A proline, set in a loop just after a glutamate and a glycine, is the landmark of this site, which also takes in a short strand and a helix. The target is a type VII secretion system-associated protein from Streptomyces, possibly a single domain of it.

Target sequence: MGAPELPAQLREAARSAPEHWLALTDPGWTGEGPPPAWAVMGQVRSGPDGEIAEWQANDEHRPSPVTRGWPAPTDEIDEAIQLAVTGYGPVEDVVRLLATAEVAFPVDPAGRPLVASTPDTIPALPVYTSGGQIAGLGRLAYEALPVAQLLPLLAPEQRLLVNPAGAACLLMETEALLGAGPEEPGGAGEPATAGTRDFAVQPAS

The binder is a nanobody, and it starts as: QVQLVESGGGLVQAGGSLRLSCAASGSLNNIKSMGWYRQAPGKQRELVAAINRFGKIKYADSVKGRFTLSRDNAKNTVYLQMNSLKPEDTAVYYCNVVDTIQYWGQGTQVTVSS

Backbone model:
Amino acid sequence: MGAPELPAQLREAARSAPEHWLALTDPGWTGEGPPPAWAVMGQVRSGPDGEIAEWQANDEHRPSPVTRGWPAPTDEIDEAIQLAVTGYGPVEDVVRLLATAEVAFPVDPAGRPLVASTPDTIPALPVYTSGGQIAGLGRLAYEALPVAQLLPLLAPEQRLLVNPAGAACLLMETEALLGAGPEEPGGAGEPATAGTRDFAVQPAS
Amino acid sequence: QVQLVESGGGLVQAGGSLRLSCAASGSLNNIKSMGWYRQAPGKQRELVAAINRFGKIKYADSVKGRFTLSRDNAKNTVYLQMNSLKPEDTAVYYCNVVDTIQYWGQGTQVTVSS
């Protein structure tokens, strides 16, 4: 069986490092040190002449936004949302960026925020973080405000549905945005590495 | 040409010591991490120790205080000094070098007899 179509950098590594196991890390992983198991896409064995043996996919791999083929982010908040929902970044980055952002939102004829219901009957205001997201408003009248000025216009149970037409969207509780932000560790989000199996080196056959 | 050369494994009695060596030869200009994993029969591979390009070292809890990782930057070599060895340390130890790609060594057997 021939090798699957693989990135040029992996083929070059195989030519440079014959008779090694070579693992491919998801290009969305940017951390230092060894990548977590969920960021490893798979591995190959390089042969004596640098040929690649059968690709062994990692079943624990969680694809990043890039690997999922999602559109490039429309703005910094869309980027943070894409990373958060895939586990490649912390949700706290979204909170921090959104808290100081201006967002567009639909209004009713009286100019009040047009709150809707999710399928789970949660009242939510759709909000849009940039011009690249505003097409999701369609033909609705809209206003733009800093989030800090928008929050007092909402009832406590009403949430924000951020970028509902984007590659990823996020339903956000307003409590998270009221300036009582939690302490936030930097970097990627907590990996869900149950089982803890690193992608194995297998014996050469 | 890149090659990982592992050495230093073997058989040792409990309480003894071994020193593993992994030399990464060739053109590896952007090494992000070097270290050791191990895999005992019937168990999953686990991180033992790794050092990043800034010199920060991470150890598995099970080896803290007994194992010491060090790196010779001029030689692109890492050493794992394993002291106070226990039968539970018996495993194949694999060198791992990370740049754009993860490179795995062939593995070296460490056997600790009681």

All structures and binding effects here are computed predictions, and none has been measured. Residues are numbered sequentially along each chain, not by an antibody scheme. Each design makes one mutation in the binder and is compared with the reference, the best design so far.

## Position 58 in CDR2

Q: Is the lysine 58 to asparagine variant predicted to bind the target more strongly?

A: Yes, it appears to. Neither side chain keeps a steady contact with the target, but the binder's Asn52 now packs against the target's Glu32. Any benefit is probably indirect, perhaps through how CDR2 settles. This design becomes the reference.

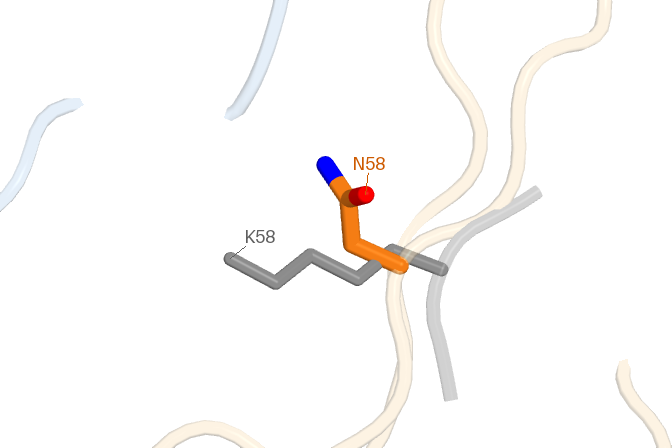
Lysine 58 to asparagine, with the old side chain gray and the new one orange; target residues, blue in these close-ups, are too distant to appear. These views use one predicted model apiece and draw its polar contacts as dashes; a bond that most other predictions lack is treated as absent in the text.

## Position 50 in CDR2

Q: Is alanine 50 to glycine expected to be affinity-enhancing or affinity-reducing?

A: It is expected to be reducing. The alanine methyl rests on the target's Pro34, whereas glycine only grazes that ring. The binder's Gln102 gains a hydrogen bond to the target's Thr25, but this apparently cannot repay the lost nonpolar contact. Ala50 stays.

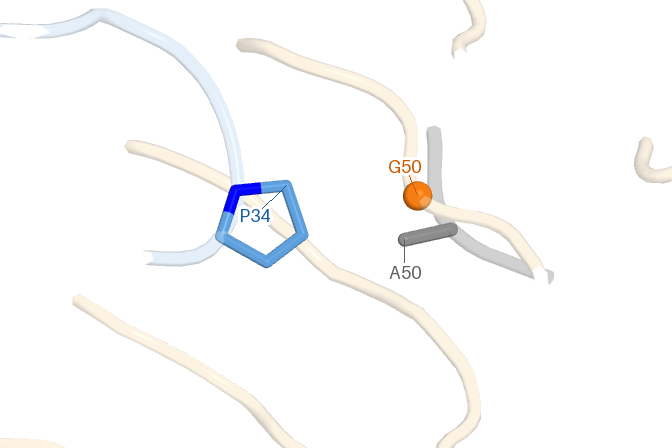
Alanine 50 to glycine, beside the target's Pro34.

## Position 102 in CDR3

Q: Will the target be bound less tightly after glutamine 102 to arginine?

A: Yes, far less tightly, the prediction says. Gln102 hydrogen-bonds backbone to backbone with the target's Ala23 and packs against that residue and Pro35. With arginine, the binder cannot be placed reliably. A longer, charged side chain may fit poorly between the target's strand and loop.

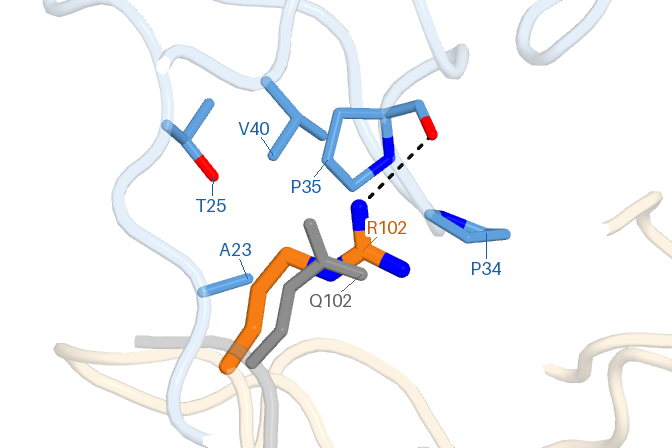
Glutamine 102 to arginine, with the target's Ala23, Thr25, Pro34, Pro35 and Val40.

## Position 103 in CDR3

Q: Does tyrosine 103 to leucine improve predicted binding, or is it a liability?

A: It is a severe liability. Tyr103 lies against the target's Ala13, Ala17 and Leu22, a nonpolar patch where helix meets strand. The leucine design has no dependable binding mode. Leucine is hydrophobic too, so tyrosine's flat ring or its reach probably matters.

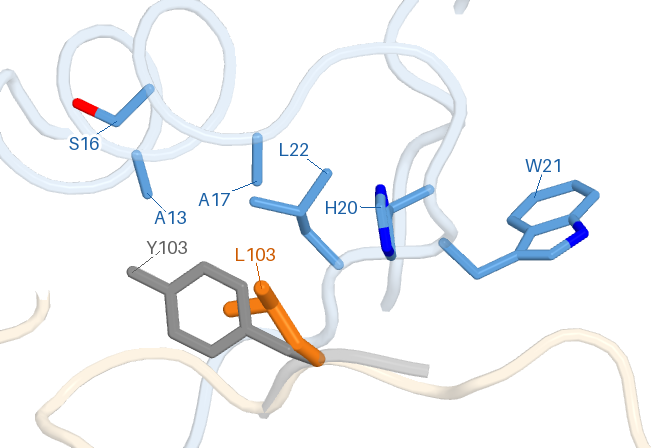
Tyrosine 103 to leucine, among target residues including Ala13, Ala17 and Leu22.

## An amide at position 102

Q: Is glutamine 102 to asparagine an upgrade over the reference for predicted binding?

A: No, it is a steep downgrade, and the modelled complex becomes uncertain. Asparagine keeps the amide but is one carbon shorter, so it may fail to reproduce glutamine's packing on the target's Ala23 and Pro35. Together with arginine, this suggests a close fit to glutamine's length and shape.

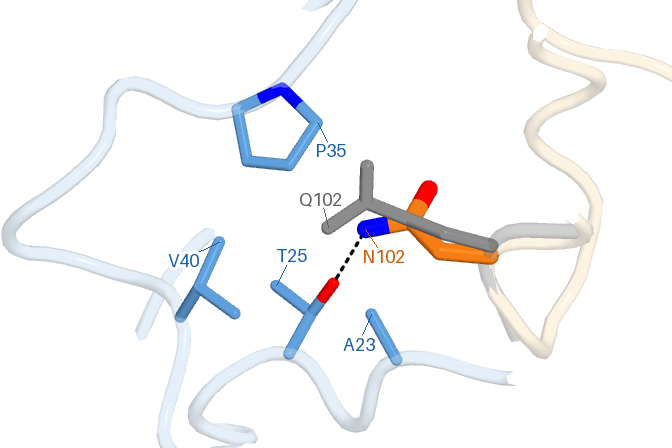
Glutamine 102 to asparagine, with the target's Ala23, Thr25, Pro35 and Val40.

## An indole at position 103

Q: Assume tyrosine 103 to tryptophan were introduced. Is binding to the target predicted to drop?

A: Yes, it is predicted to drop sharply, with no trustworthy arrangement of the two proteins. Being aromatic is evidently not enough. The wider double ring may not fit where tyrosine meets the target's Ala13, Ala17 and Leu22.

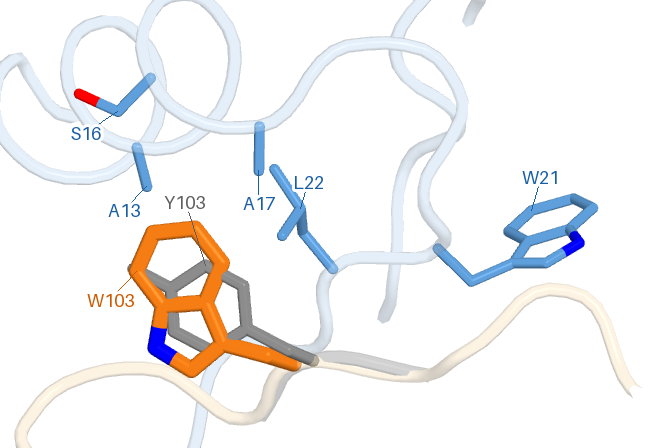
Tyrosine 103 to tryptophan, near the target's Ala13, Ser16, Ala17, Trp21 and Leu22.

## Branching at position 50

Q: Is the alanine 50 to isoleucine variant predicted to bind more strongly?

A: No, it appears to bind far more weakly. Alanine sits against the target's Pro34, but with isoleucine no convincing complex emerges. Isoleucine branches right next to the backbone, which may put its bulk in the wrong place for meeting the proline. The reference keeps alanine.

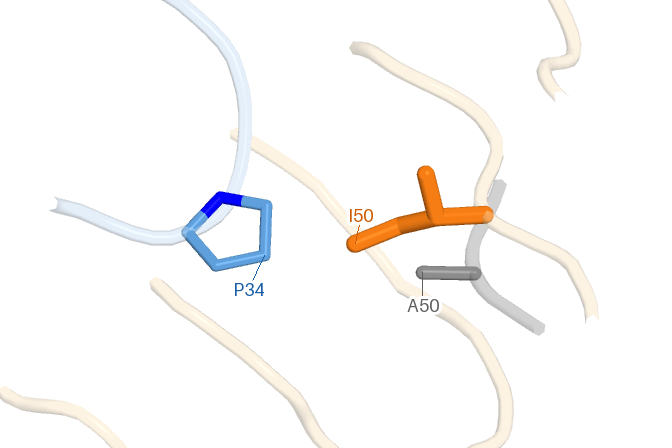
Alanine 50 to isoleucine, next to the target's Pro34.

## Position 101 in CDR3

Q: Is isoleucine 101 to threonine expected to enhance affinity or reduce it?

A: It is expected to reduce it greatly. Ile101 nestles among the target's Gln9, Leu10, Ala13 and Leu22, and with threonine the binder's position is left in doubt. Threonine has similar branching but is smaller and polar, so it probably underfills this largely greasy spot.

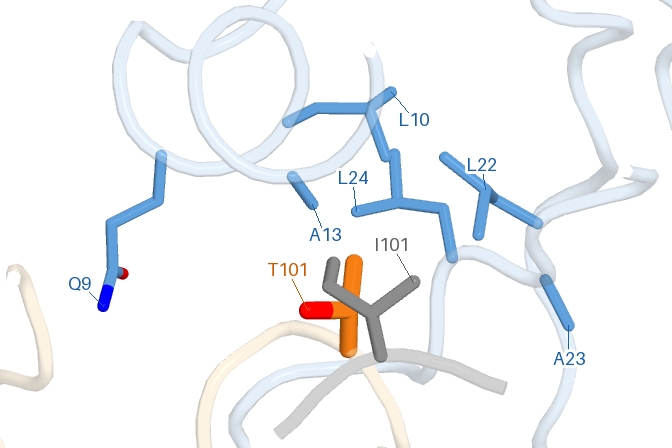
Isoleucine 101 to threonine, among target residues including Gln9, Leu10, Ala13 and Leu22.

## Position 52 in CDR2

Q: Will the target be bound less tightly after asparagine 52 to aspartate?

A: No, it is predicted to be bound more tightly. Asn52 packs against the target's Glu32, while aspartate only brushes Glu32 and Gly33. Less contact and a negative charge near a glutamate would hardly suggest a gain, so the contacts leave this result unexplained. The Asp52 design is the new reference.

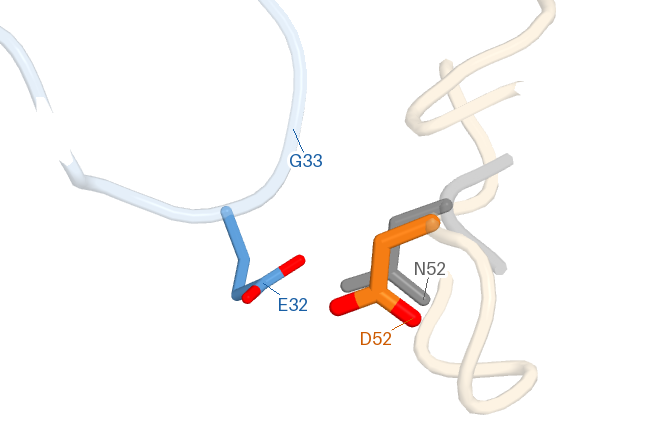
Asparagine 52 to aspartate, by the target's Glu32 and Gly33.

## Position 96 in CDR3

Q: Does asparagine 96 to lysine improve modelled binding, or is it a liability?

A: It is a major liability. Asn96 makes only glancing contact with the target's Pro34, yet the lysine design cannot be positioned with confidence. A lightly touching residue need not have room to grow, and a long, charged chain may crowd the proline.

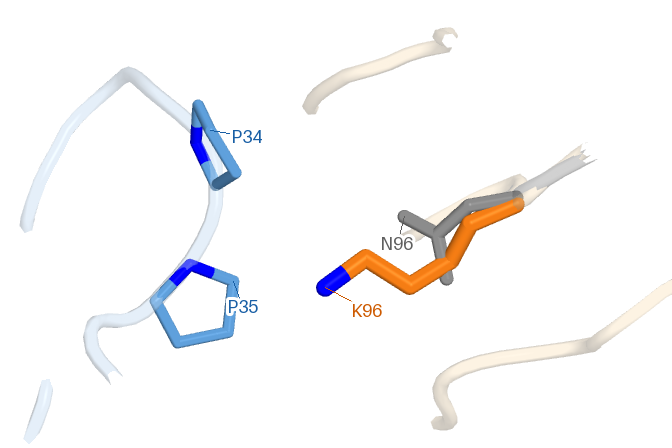
Asparagine 96 to lysine, near the target's Pro34 and Pro35.

## A methyl at position 103

Q: Is tyrosine 103 to alanine a predicted upgrade over the reference?

A: No, it is a large downgrade, and no clear binding mode remains. Alanine removes the ring that covers the target's Ala13, Ala17 and Leu22, presumably leaving that patch bare. Tyr103 stays.

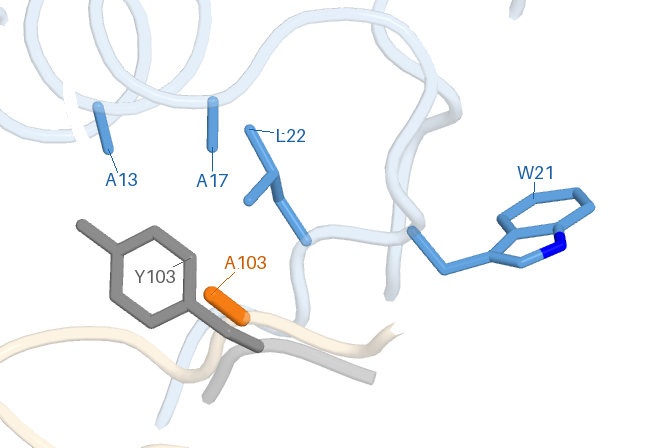
Tyrosine 103 to alanine, with the target's Ala13, Ala17, Trp21 and Leu22.

## Charge at position 52

Q: Assume aspartate 52 to lysine were introduced. Is binding predicted to drop?

A: Yes, it is predicted to fall steeply. Asp52 just skims the target's Glu32 and Gly33, and although lysine could in principle pair with the glutamate, the complex becomes unreliable. This position may need a short side chain, or may tolerate no positive charge beside the binder's Arg53.

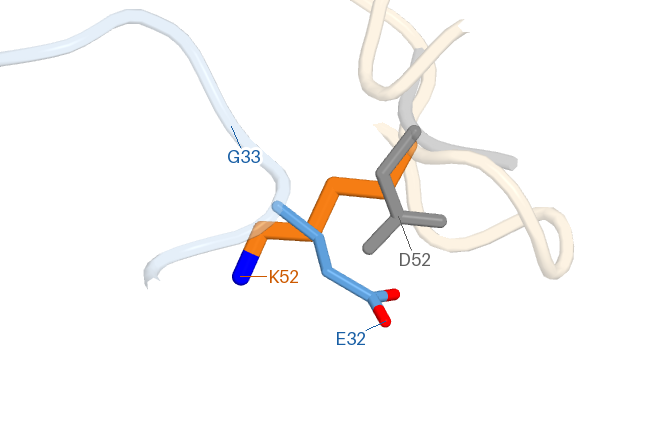
Aspartate 52 to lysine, by the target's Glu32 and Gly33.

## Position 53 in CDR2

Q: Is the arginine 53 to asparagine variant predicted to bind more strongly?

A: No, it appears to bind much more weakly. In the reference, Arg53 forms a salt bridge with the target's Glu32. Asparagine, short and neutral, hardly reaches it. Losing that charge pair is the likely cost, so Arg53 is retained.

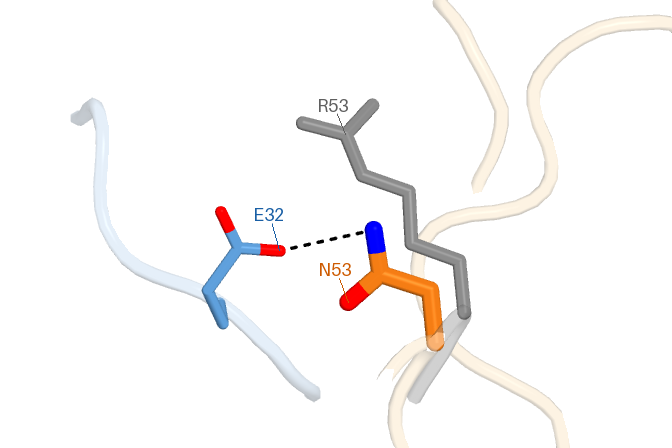
Arginine 53 to asparagine, opposite the target's Glu32.

## A ring at position 50

Q: Is alanine 50 to tryptophan expected to be affinity-enhancing or affinity-reducing?

A: It is expected to be enhancing. Alanine meets only the target's Pro34, while tryptophan spreads across Glu32, Gly33 and Pro34. Aromatic rings pair well with proline, and glycine leaves the backbone open to a flat partner. Shape seems to separate this from isoleucine, though that was tried before Asp52 was in place. The Trp50 design becomes the reference.

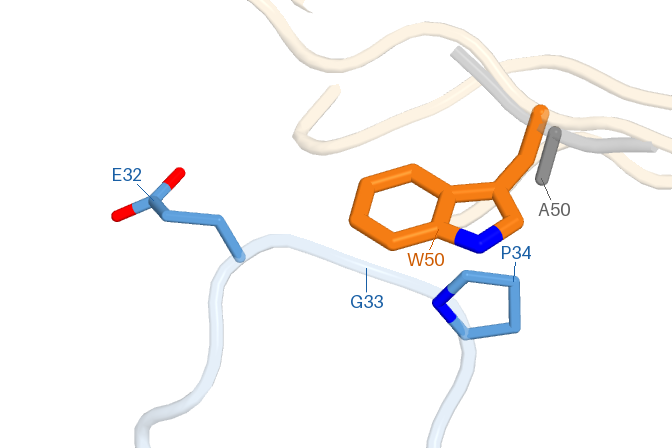
Alanine 50 to tryptophan, alongside the target's Glu32, Gly33 and Pro34.

## Charge at position 103

Q: Will the target be bound less tightly after tyrosine 103 to lysine?

A: Yes, it is predicted to be held far less tightly. Lysine still packs against the target's Ala17 and Leu22 but loses Ala13, while the binder's Gln1 picks up the target's Ser16. A flexible chain with a charged tip seems a poor substitute for a ring on this nonpolar surface.

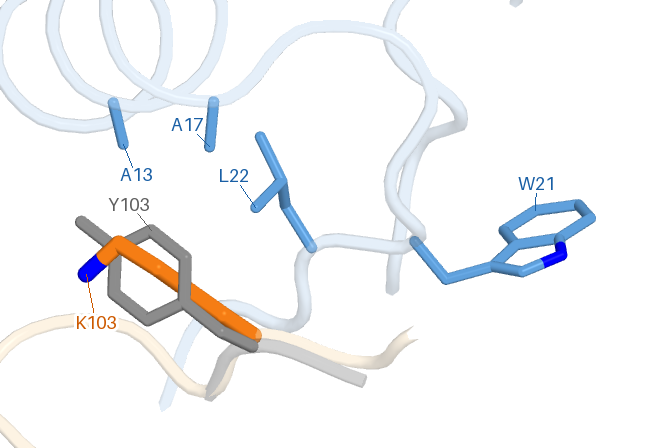
Tyrosine 103 to lysine, with the target's Ala13, Ala17, Trp21 and Leu22.

## Position 33 in CDR1

Q: Does serine 33 to glycine improve predicted binding, or is it a liability?

A: Neither; it is about neutral. The binder's Ser33 packs against the target's Gly33, a contact that glycine gives up, and the binder's Tyr37 also leaves the target's Pro34. In exchange, Ile101 packs against the target's Gln9 and Gln102 hydrogen-bonds to its Thr25. These shifts may cancel, and the reference keeps serine.

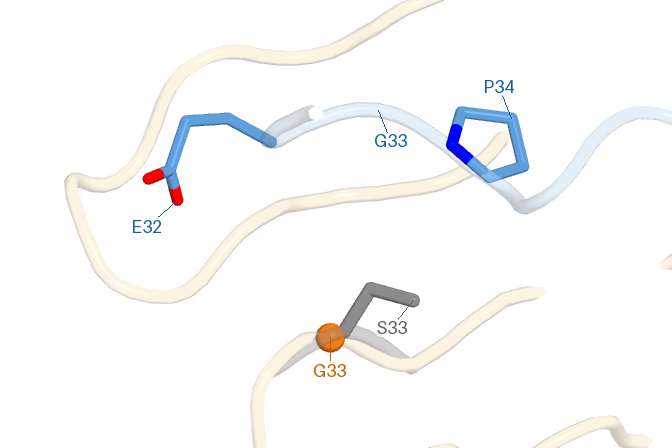
Serine 33 to glycine, facing the target's Glu32, Gly33 and Pro34.

## Charge at position 33

Q: Is serine 33 to lysine an upgrade over the reference in predicted binding?

A: No, it is a heavy downgrade. Serine fits against the target's Gly33, but the lysine design finds no credible placement. Since glycine is tolerated, the trouble is probably the added bulk or charge rather than the missing hydroxyl.

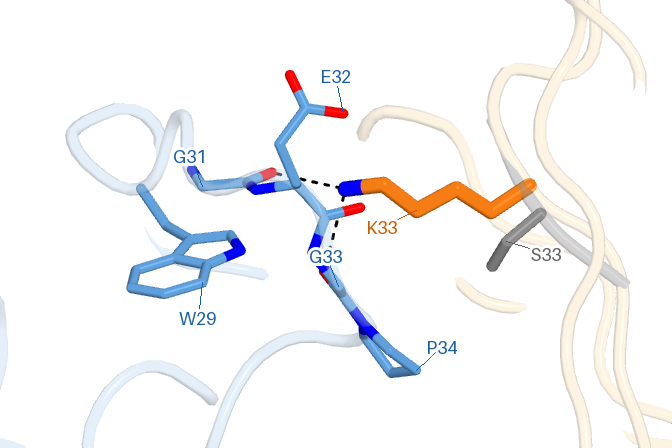
Serine 33 to lysine, near the target's Trp29, Gly31, Glu32, Gly33 and Pro34.

## Position 100 in CDR3

Q: Assume threonine 100 to glycine were introduced. Is binding predicted to drop?

A: No, it is predicted to stay about level. Thr100 only grazes the target's Gln9. Glycine lightly touches Gln9 and Thr25, and the binder's Ile101 gains packing on Gln9. The threonine side chain seems to contribute little, and the reference is unchanged.

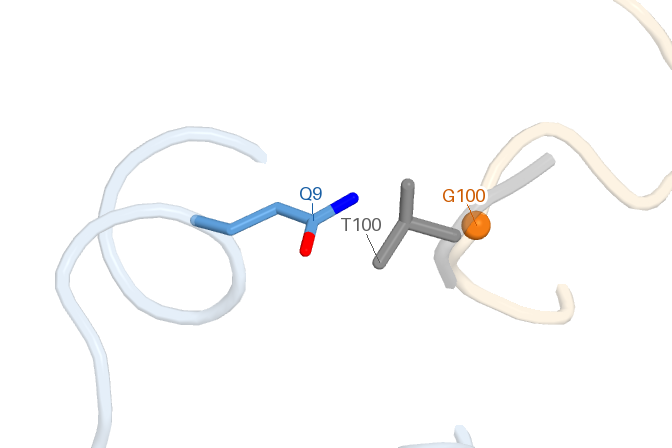
Threonine 100 to glycine, near the target's Gln9.

## What the target wants

The best design carries lysine 58 to asparagine, asparagine 52 to aspartate and alanine 50 to tryptophan. It is predicted to bind far better than the starting nanobody, with moderate confidence in the modelled interface.

Final sequence: QVQLVESGGGLVQAGGSLRLSCAASGSLNNIKSMGWYRQAPGKQRELVAWIDRFGKINYADSVKGRFTLSRDNAKNTVYLQMNSLKPEDTAVYYCNVVDTIQYWGQGTQVTVSS

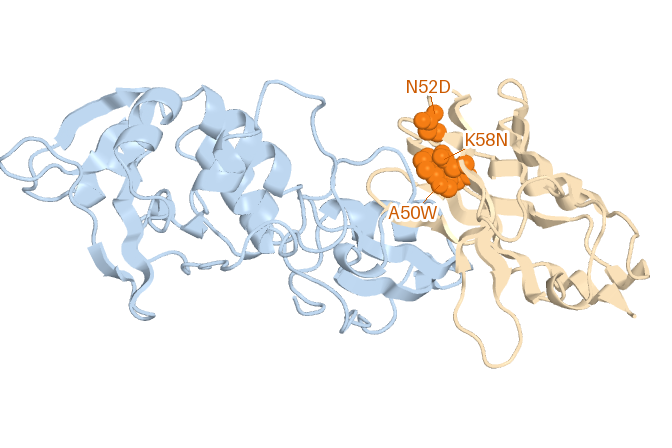
The whole final complex, with the target pale blue, the binder pale orange and the side chains that differ from the start as orange spheres.

Along the target's helix and strand, the predictions favor leaving CDR3's core intact: hydrophobic Ile101 against Leu10, Ala13 and Leu22, Gln102 against Ala23 and Pro35, and Tyr103 over Ala13, Ala17 and Leu22. Hydrogen bonds from the backbones of the binder's Val2, Leu4, Gln102 and Trp104 reach the target's Ser16, His20, Ala23 and Trp21, respectively.

At the target's loop, they favor a broad, flat ring at binder position 50 to cover Glu32, Gly33 and Pro34, and an arginine at 53 to pair with Glu32. Aspartate at 52 and asparagine at 58 are preferred for less evident reasons. Position 33 is best kept small, while 100 can spare its side chain.

The predictions argue against glycine or isoleucine at 50, lysine at 33, 52 or 96, and the loss of Arg53. They also discourage every replacement tried at 101, 102 and 103, even those that look chemically conservative.